Side-chain changes in a minibinder for a cyanobacterial histidine kinase

The target was a HAMP domain-containing histidine kinase from Cyanophyceae, and the binder was a three-helix minibinder of 85 residues. The target surface posed a mixed chemical problem. Its helices offered many greasy side chains that need burying, but acidic and basic residues were scattered among them. A binder therefore had to supply well-fitting hydrophobic side chains and still answer the charges with suitable partners.

Everything below, structures and binding outcomes alike, came from computation; nothing was measured in the laboratory. Each variant was compared with the template, meaning the best design up to that point, and replaced it only when predicted to bind better.

Target sequence: MVQSEKMSSIEQMVAGVAQEINNPVSFIHGNLGYATEYTQDLLKLIELYQQHLPNPPEDITEMLEDLDLDFLREDLDKLLKSMRMGTERITEIVKSLRTFSRLDEAQLKEVNIHESIDSTVLRNLR

Starting binder sequence: DILAFFIALASLGLSDEQQQEFLAELFREIAKELKSEFKKNTKDLSPKSKKLAYKLFKAFLKQLAKVFKKYAGEDLVEKYWKEIL

Co-folded model of the target and the binder:
């Protein structure tokens, strides 16, 4: 196999991987946006009910104590933010894969391949 | 740097089997990076929220492994997936 054909084959495989990852990651990222919005709206509604019902019935009081609503609000915000940051990191990785898959021979020539290739890395590839 | 590593290996004229091993190593490095990012992004979460975030991380990693198995072969990607988990 010619060297340029092997580079093209690897680039095609990496591009395929990037494309197959990008679609579900985009859906998850968008859905986390909706989940964040819906959660914030529900929490706002709960706050409004608390303002209009300062002495709620015993069953509501017990549930609020069990939930620890202030803790839940803060933790849920952190959870949704962490998940969104995770999807953003995956998107960055997909962009790196797309850049790699579109490297032309000029960019590959500029990489200093004569720097030692770590023999540990070669063994790990086997 | 992951990119420089893969460019150097690609220039070695890899066989089809070596290309599959190369892609499995790419999966492994991506999975390690995602695990590191997951740990950083979840360190301040409650135990319950960490558990939920970990379930999502595992599900995504499983999907990533499924995609890579199409190109890199099942056995090596499966080995690395279990290693990361």
């Amino acid at each position: 196999m010619v060297q340029s054909e092997k580079m093209s084959s690897i680039e095609q495989m990496v591009a395929g991987v990037a494309q197959e990852i990008n679609n579900p990651v985009s859906f998850i990222h968008g859905n986390l946006g909706y989940a964040t919005e819906y959660t914030q709206d529900l929490l706002k509604l709960i706050e409004l009910y608390q303002q209009h019902l300062p002495n709620p019935p015993e069953d509501i009081t017990e549930m609020l104590e069990d939930l620890d609503l202030d803790f839940l609000r803060e933790d849920l915000d952190k959870l949704l933010k962490s998940m969104r940051m995770g999807t953003e990191r995956i998107t960055e990785i997909v962009k790196s894969l797309r850049t790699f898959s579109r490297l032309d021979e000029a960019q590959l020539k500029e990489v200093n391949i004569h720097e030692s290739i770590d023999s540990t890395v070669l063994r790990n590839l086997r | 740097d992951i990119l420089a590593f893969f460019i150097a290996l690609a220039s070695l004229g890899l066989s089809d089997e070596q290309q599959q091993e190369f892609l499995a190593e790419l999966f492994r490095e991506i999975a390690k990076e995602l695990k590191s990012e997951f740990k950083k992004n979840t360190k301040d979460l409650s135990p319950k929220s960490k558990k939920l975030a970990y379930k999502l991380f595992k599900a995504f990693l499983k999907q990533l492994a499924k995609v890579f198995k199409k190109y890199a072969g099942e056995d090596l990607v499966e080995k690395y997936w279990k290693e990361i988990l």

In the starting model, binder helix 1 placed Leu3 and Phe6 against target Phe100. Helix 2 set Leu26, Ile30 and Leu34 against target Ile90, Ile93 and Leu97, while its Glu33 formed a salt bridge with target Arg89. Helix 3 ran along target Val17 and Ile21, with Lys70 paired to target Glu20. The loop before helix 3 sat near target Asp75, Lys78 and Leu79.

1. Leu45Phe changed the loop between helices 2 and 3. Following Leu45Phe, the target was predicted to be bound far worse than by the template. Leu45 had rested on target Lys78 and Leu79; the model gave no reliable placement for Phe45. The larger aromatic ring may simply have been too big for a spot that held leucine.

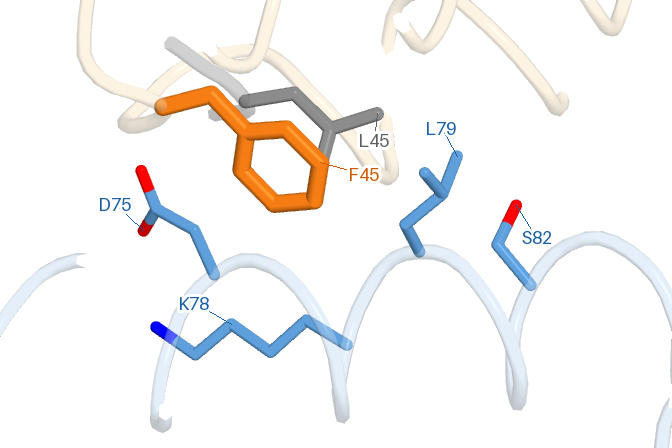
Close-up of Leu45Phe, with the old side chain gray, the new one orange and target residues Asp75, Lys78, Leu79 and Ser82 blue. In every panel, a dashed line is a polar contact in that particular model; some don't hold up in repeat predictions, and the text doesn't count them.

2. Ser49Gln changed the start of the contact surface on helix 3. With Ser49Gln in place, the binder was predicted to underperform the template by a wide margin. Ser49 had hydrogen-bonded to target Asp75 and touched Leu79, and no trustworthy position was found for Gln49. Glutamine can also hydrogen-bond, so its greater length is the likelier problem.

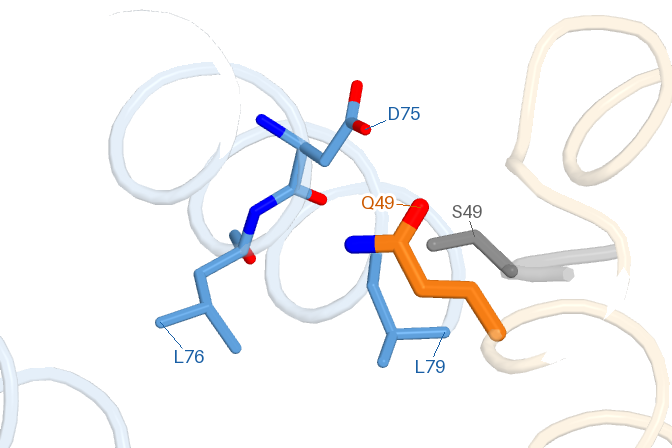
Close-up of Ser49Gln, with target residues Asp75, Leu76 and Leu79.

3. Phe6Val shortened a side chain on helix 1. Variant Phe6Val, scored against the target: no real change in predicted affinity. Phe6 had lain against target Phe100, whereas Val6 made no lasting contact, and binder Leu26 also lost its contact with target Leu97. The contacts alone would suggest a loss, so they do not explain the even result. The template stayed as it was.

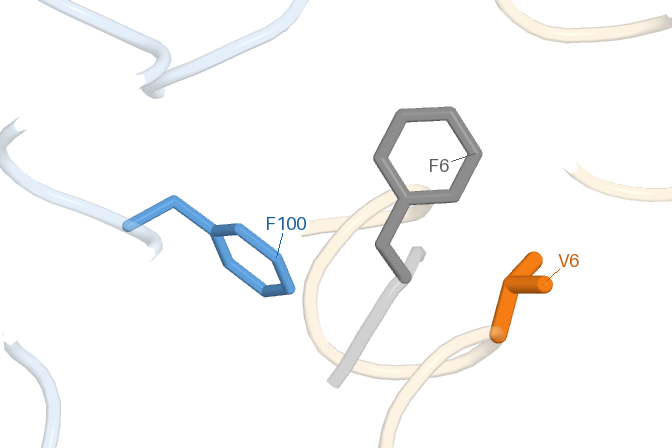
Close-up of Phe6Val, with target residue Phe100.

4. Tyr71Lys replaced an aromatic residue near the end of helix 3. The predicted affinity conferred by Tyr71Lys trailed that of the template. Tyr71 had covered target Met13, Gly16 and Val17 and hydrogen-bonded to Glu20; Lys71 could not be placed with confidence. A positive charge might suit Glu20, but lysine lacks the aromatic ring that had covered the greasy neighbors, which probably cost more.

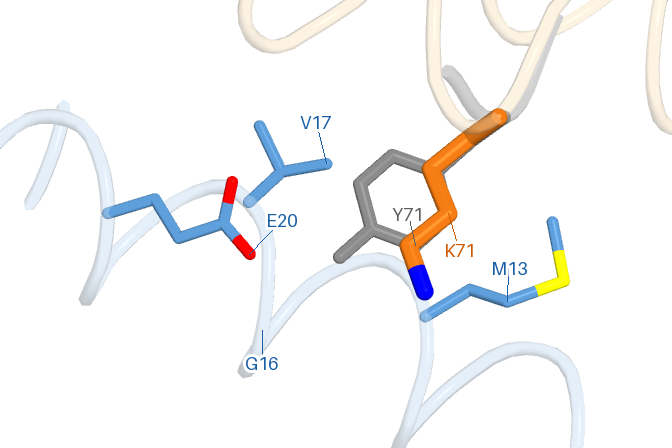
Close-up of Tyr71Lys, with target residues Met13, Gly16, Val17 and Glu20.

5. Leu3Met swapped one hydrophobic residue for another near the start of helix 1. If one had to sum up the predicted effect of Leu3Met in a word, it would be neutral. Leu3 had pressed against target Phe100, while Met3 only grazed Ser96, and binder Leu26 again lost Leu97. Methionine is similar to leucine in size and greasiness, which may be why the swap was tolerated.

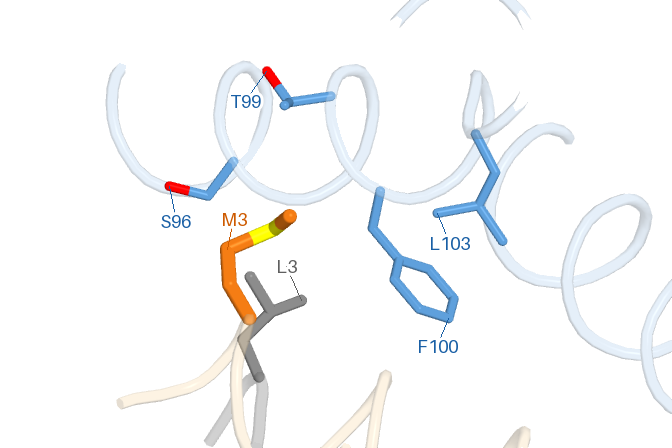
Close-up of Leu3Met, with target residues Ser96, Thr99, Phe100 and Leu103.

6. Ser15Tyr put a large aromatic residue into the loop between helices 1 and 2. Following Ser15Tyr, the target was predicted to be bound worse than by the template. Ser15 had made only a glancing contact with target Lys6. Tyr15 lay more fully against Lys6, but the neighboring binder residue Leu14 lost its backbone hydrogen bond to that same lysine. The bulk of tyrosine may have disturbed the loop, making the extra contact a poor trade.

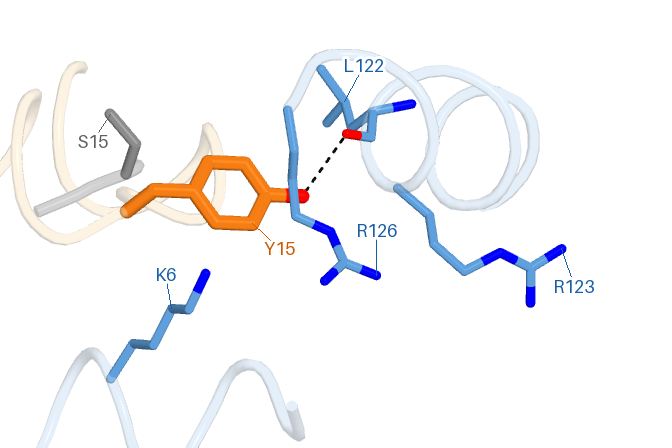
Close-up of Ser15Tyr, with target residues Lys6, Leu122, Arg123 and Arg126.

7. Ala8Leu enlarged a side chain on helix 1. With Ala8Leu in place, the binder was predicted to match the template. Neither Ala8 nor Leu8 had a lasting contact with the target, which fits the flat result. The contact between binder Leu26 and target Leu97 disappeared here too, with no visible penalty.

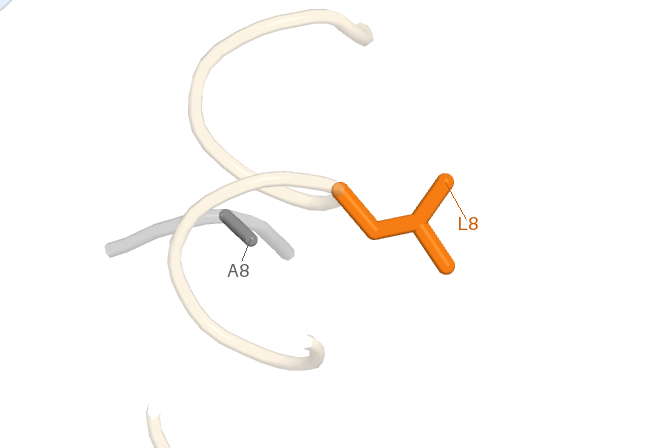
Close-up of Ala8Leu, with the old binder laid onto the new pose and no target residue close enough to be drawn.

8. Asn41Arg brought a long, positively charged side chain to the far end of helix 2. Variant Asn41Arg, scored against the target: a loss in predicted affinity. Asn41 had sat against target Ser82, but the model was unsure where Arg41 belonged. Arginine is both much larger than asparagine and charged, and either property could have been unwelcome beside a small serine.

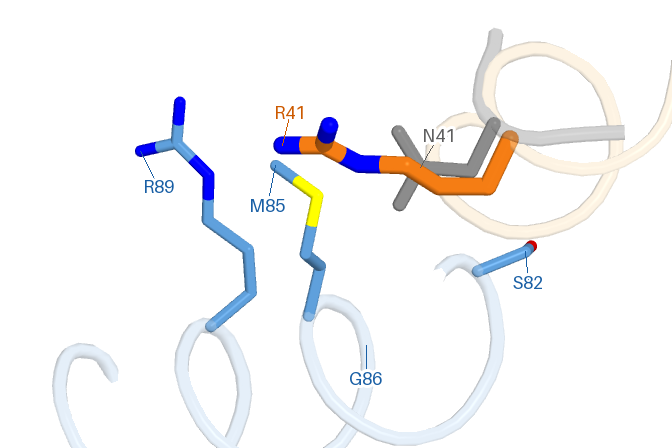
Close-up of Asn41Arg, with target residues Ser82, Met85, Gly86 and Arg89.

9. Leu45Thr returned to the loop position of the first variant, this time with a smaller, more polar residue. The predicted affinity conferred by Leu45Thr trailed that of the template by far. The contacts of Leu45 with target Lys78 and Leu79 were replaced by no dependable arrangement for Thr45. Phenylalanine was larger than leucine and threonine smaller, so the site appeared to want leucine's particular size and greasiness.

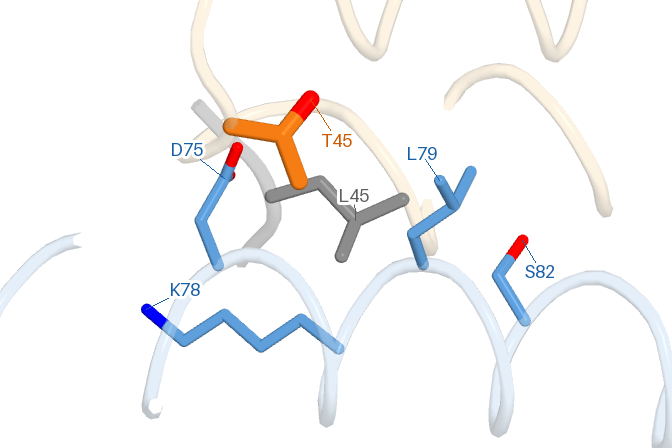
Close-up of Leu45Thr, with target residues Asp75, Lys78, Leu79 and Ser82.

10. Ser15Gly removed the side chain from the loop position tested earlier with tyrosine. If one had to sum up the predicted effect of Ser15Gly in a word, it would be worse. Ser15 had touched target Lys6 only lightly, and the model of Gly15 was too uncertain to show what replaced that contact. Glycine makes a backbone more flexible, which may have loosened the loop; with tyrosine, bulk was the likelier fault.

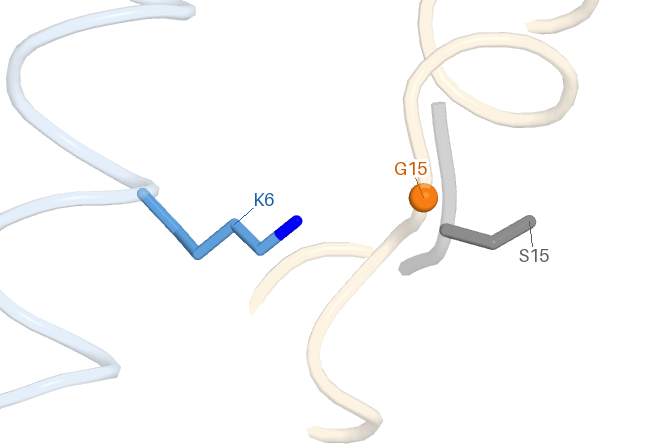
Close-up of Ser15Gly, with target residue Lys6.

11. Val67Ile added one carbon to a side chain in the middle of the helix 3 contact surface. Following Val67Ile, the target was predicted to be bound better than by the template. Val67 had touched target Val17 and Glu20; Ile67 kept both and also reached Ile21. The slightly larger hydrophobic side chain probably covered more of this greasy patch. Val67Ile was carried forward into the new template.

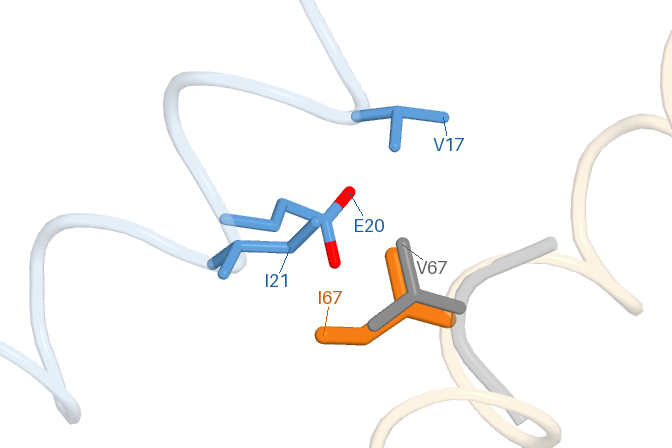
Close-up of Val67Ile, with target residues Val17, Glu20 and Ile21.

12. Phe22Trp enlarged an aromatic residue on helix 2. With Phe22Trp in place, the binder was predicted to underperform the template. In the template at this stage, Phe22 only brushed target Ile10, whereas Trp22 settled against Val14. The new contact did not bring a benefit, and the contacts do not show why; the added bulk of tryptophan may have fitted poorly.

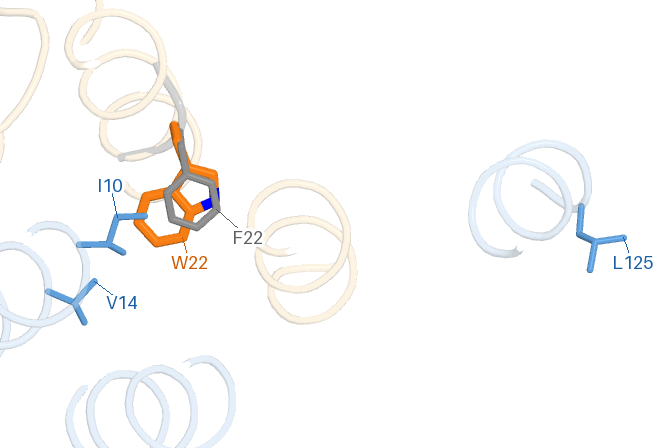
Close-up of Phe22Trp, with target residues Ile10, Val14 and Leu125.

13. Gln19Trp put a large aromatic residue near the start of helix 2. Variant Gln19Trp, scored against the target: a large loss in predicted affinity. Gln19 had lain against target Ile10, and Trp19 had no reliable position. Target Ile10 is greasy, so hydrophobicity alone was evidently not enough, and tryptophan was probably too bulky here.

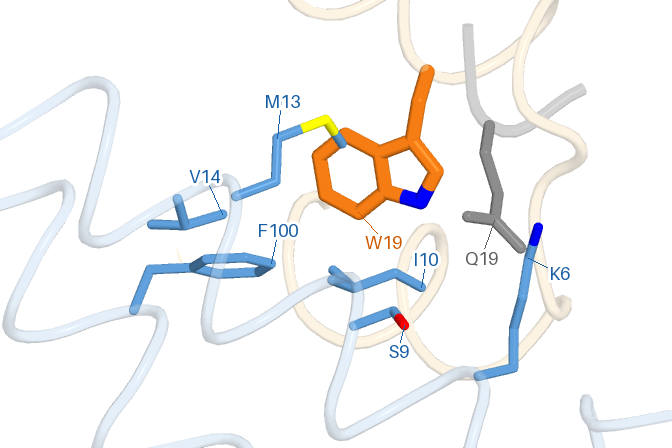
Close-up of Gln19Trp, with target residues Lys6, Ser9, Ile10, Met13, Val14 and Phe100.

14. Ser49Tyr tested a second replacement for the helix 3 serine. The predicted affinity conferred by Ser49Tyr trailed that of the template by a wide margin. Ser49 had hydrogen-bonded to target Asp75, and the model could not settle Tyr49. Tyrosine also carries a hydroxyl group, so, as with glutamine, size is the more likely obstacle.

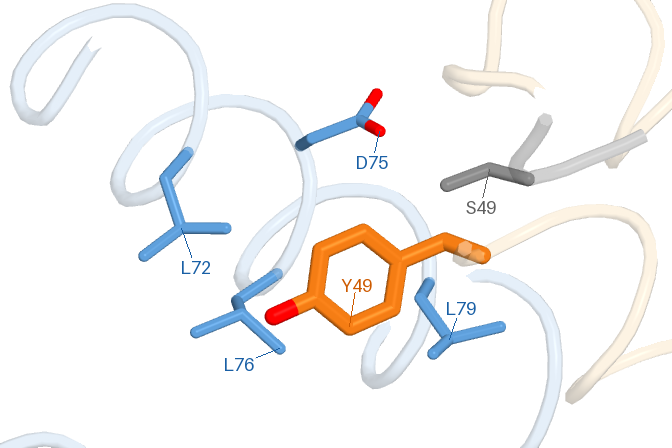
Close-up of Ser49Tyr, with target residues Leu72, Asp75, Leu76 and Leu79.

15. Leu64Tyr placed an aromatic residue in the middle of helix 3. If one had to sum up the predicted effect of Leu64Tyr in a word, it would be worse, and by a large margin. Tyr64 still touched target Ile21, as Leu64 had, but the whole pose shifted. Binder Ile30 gained Leu97 and Glu37 gained a salt bridge with Arg89, while Lys70 lost its contact with Glu20. The larger, more polar tyrosine may have pushed the helix out of its preferred place.

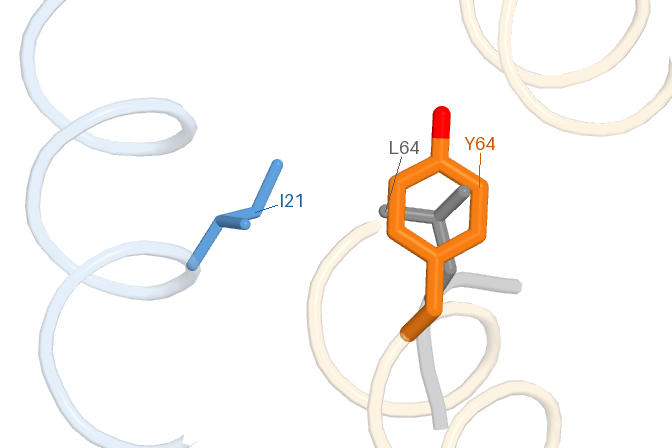
Close-up of Leu64Tyr, with target residue Ile21.

16. Glu37Asn replaced an acidic residue on helix 2 with a shorter, neutral one. Following Glu37Asn, the target was predicted to be bound better than by the template. Both Glu37 and Asn37 lay against target Arg89. The pose shifted, and binder Asn41 regained its contact with Ser82. Losing a negative charge beside an arginine would not normally be expected to help, so the contacts offer only a partial explanation. Glu37Asn joined Val67Ile in the template.

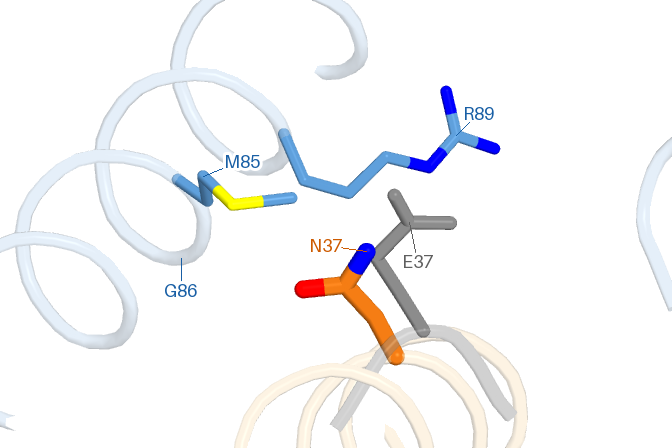
Close-up of Glu37Asn, with target residues Met85, Gly86 and Arg89.

17. Glu29Leu exchanged an acidic residue for a greasy one on helix 2. With Glu29Leu in place, the binder was predicted to match the template. Neither side chain held a lasting contact with the target, which is consistent with the small effect, although the pose moved somewhat. The template was kept.

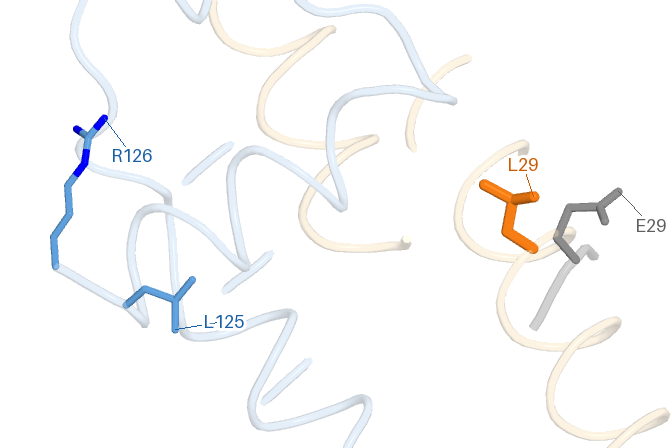
Close-up of Glu29Leu, with target residues Leu125 and Arg126.

18. Phe6Leu revisited the helix 1 position once tried with valine. Variant Phe6Leu, scored against the target: a gain in predicted affinity. Phe6 no longer had a lasting target contact in the current template, whereas Leu6 lay against target Leu97 and Phe100. Binder Leu3 also gained Thr99, and Ala10 gained Phe100. Leucine is smaller than phenylalanine but longer than valine, and may have suited this greasy spot best. Phe6Leu was carried forward.

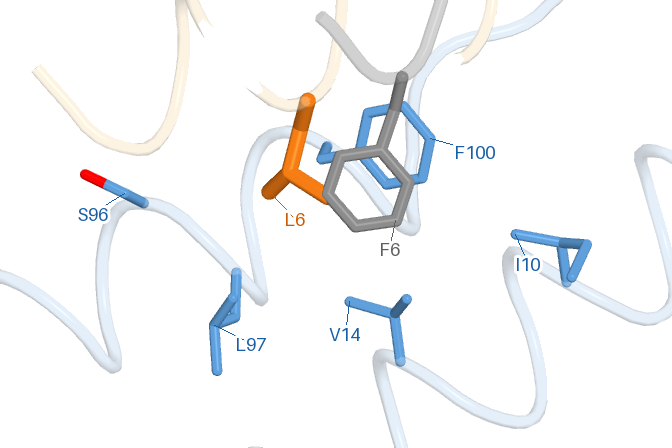
Close-up of Phe6Leu, with target residues Ile10, Val14, Ser96, Leu97 and Phe100.

The overall best design therefore combined Val67Ile, Glu37Asn and Phe6Leu. It was predicted to bind far better than the starting binder, and its modelled interface was confident.

Final binder sequence: DILAFLIALASLGLSDEQQQEFLAELFREIAKELKSNFKKNTKDLSPKSKKLAYKLFKAFLKQLAKIFKKYAGEDLVEKYWKEIL

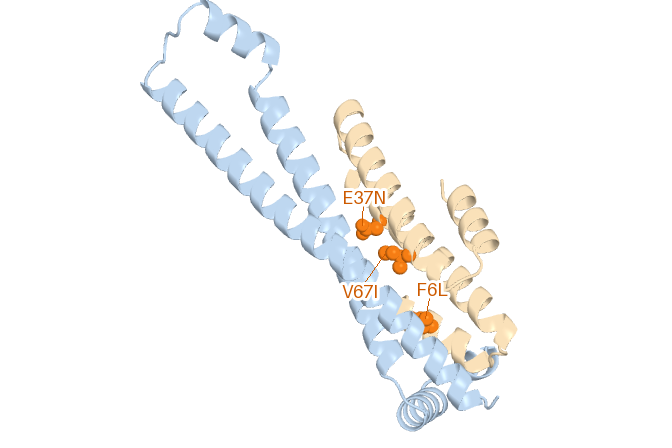
The whole final complex, with the target pale blue, the binder pale orange and the side chains that differ from the start shown as orange spheres.

What this target wants from a binder

The predictions favor hydrophobic side chains of carefully chosen size. On helix 1, leucine at position 6 suited target Leu97 and Phe100 better than phenylalanine, while valine had only equalled phenylalanine in an earlier template. On helix 3, isoleucine at 67 improved on valine against target Val17, Glu20 and Ile21, and leucine at 64 was much preferred to tyrosine. Leucine at 45 should stay, since both a larger and a smaller, more polar residue were predicted to do great harm.

Polar positions were just as selective. Small Ser49, bonded to target Asp75, should not be enlarged, and Ser15 tolerated neither tyrosine nor glycine. Gln19 and Phe22 should not become tryptophan, nor Asn41 arginine. Tyr71 is best kept for its aromatic cover and its hydrogen bond to target Glu20. Near target Arg89, asparagine at 37 was favored over glutamate, for reasons that remain unclear; Glu33 still supplied a salt bridge there. Lys70 likewise answered Glu20, though neither of these charged partners was itself varied.

Positions 3, 8 and 29 accepted the single change tried at each without a clear predicted effect, so they look like poor places to seek large gains. Overall, the predictions favor close hydrophobic fit over sheer bulk, and an added contact was no guarantee of better predicted binding.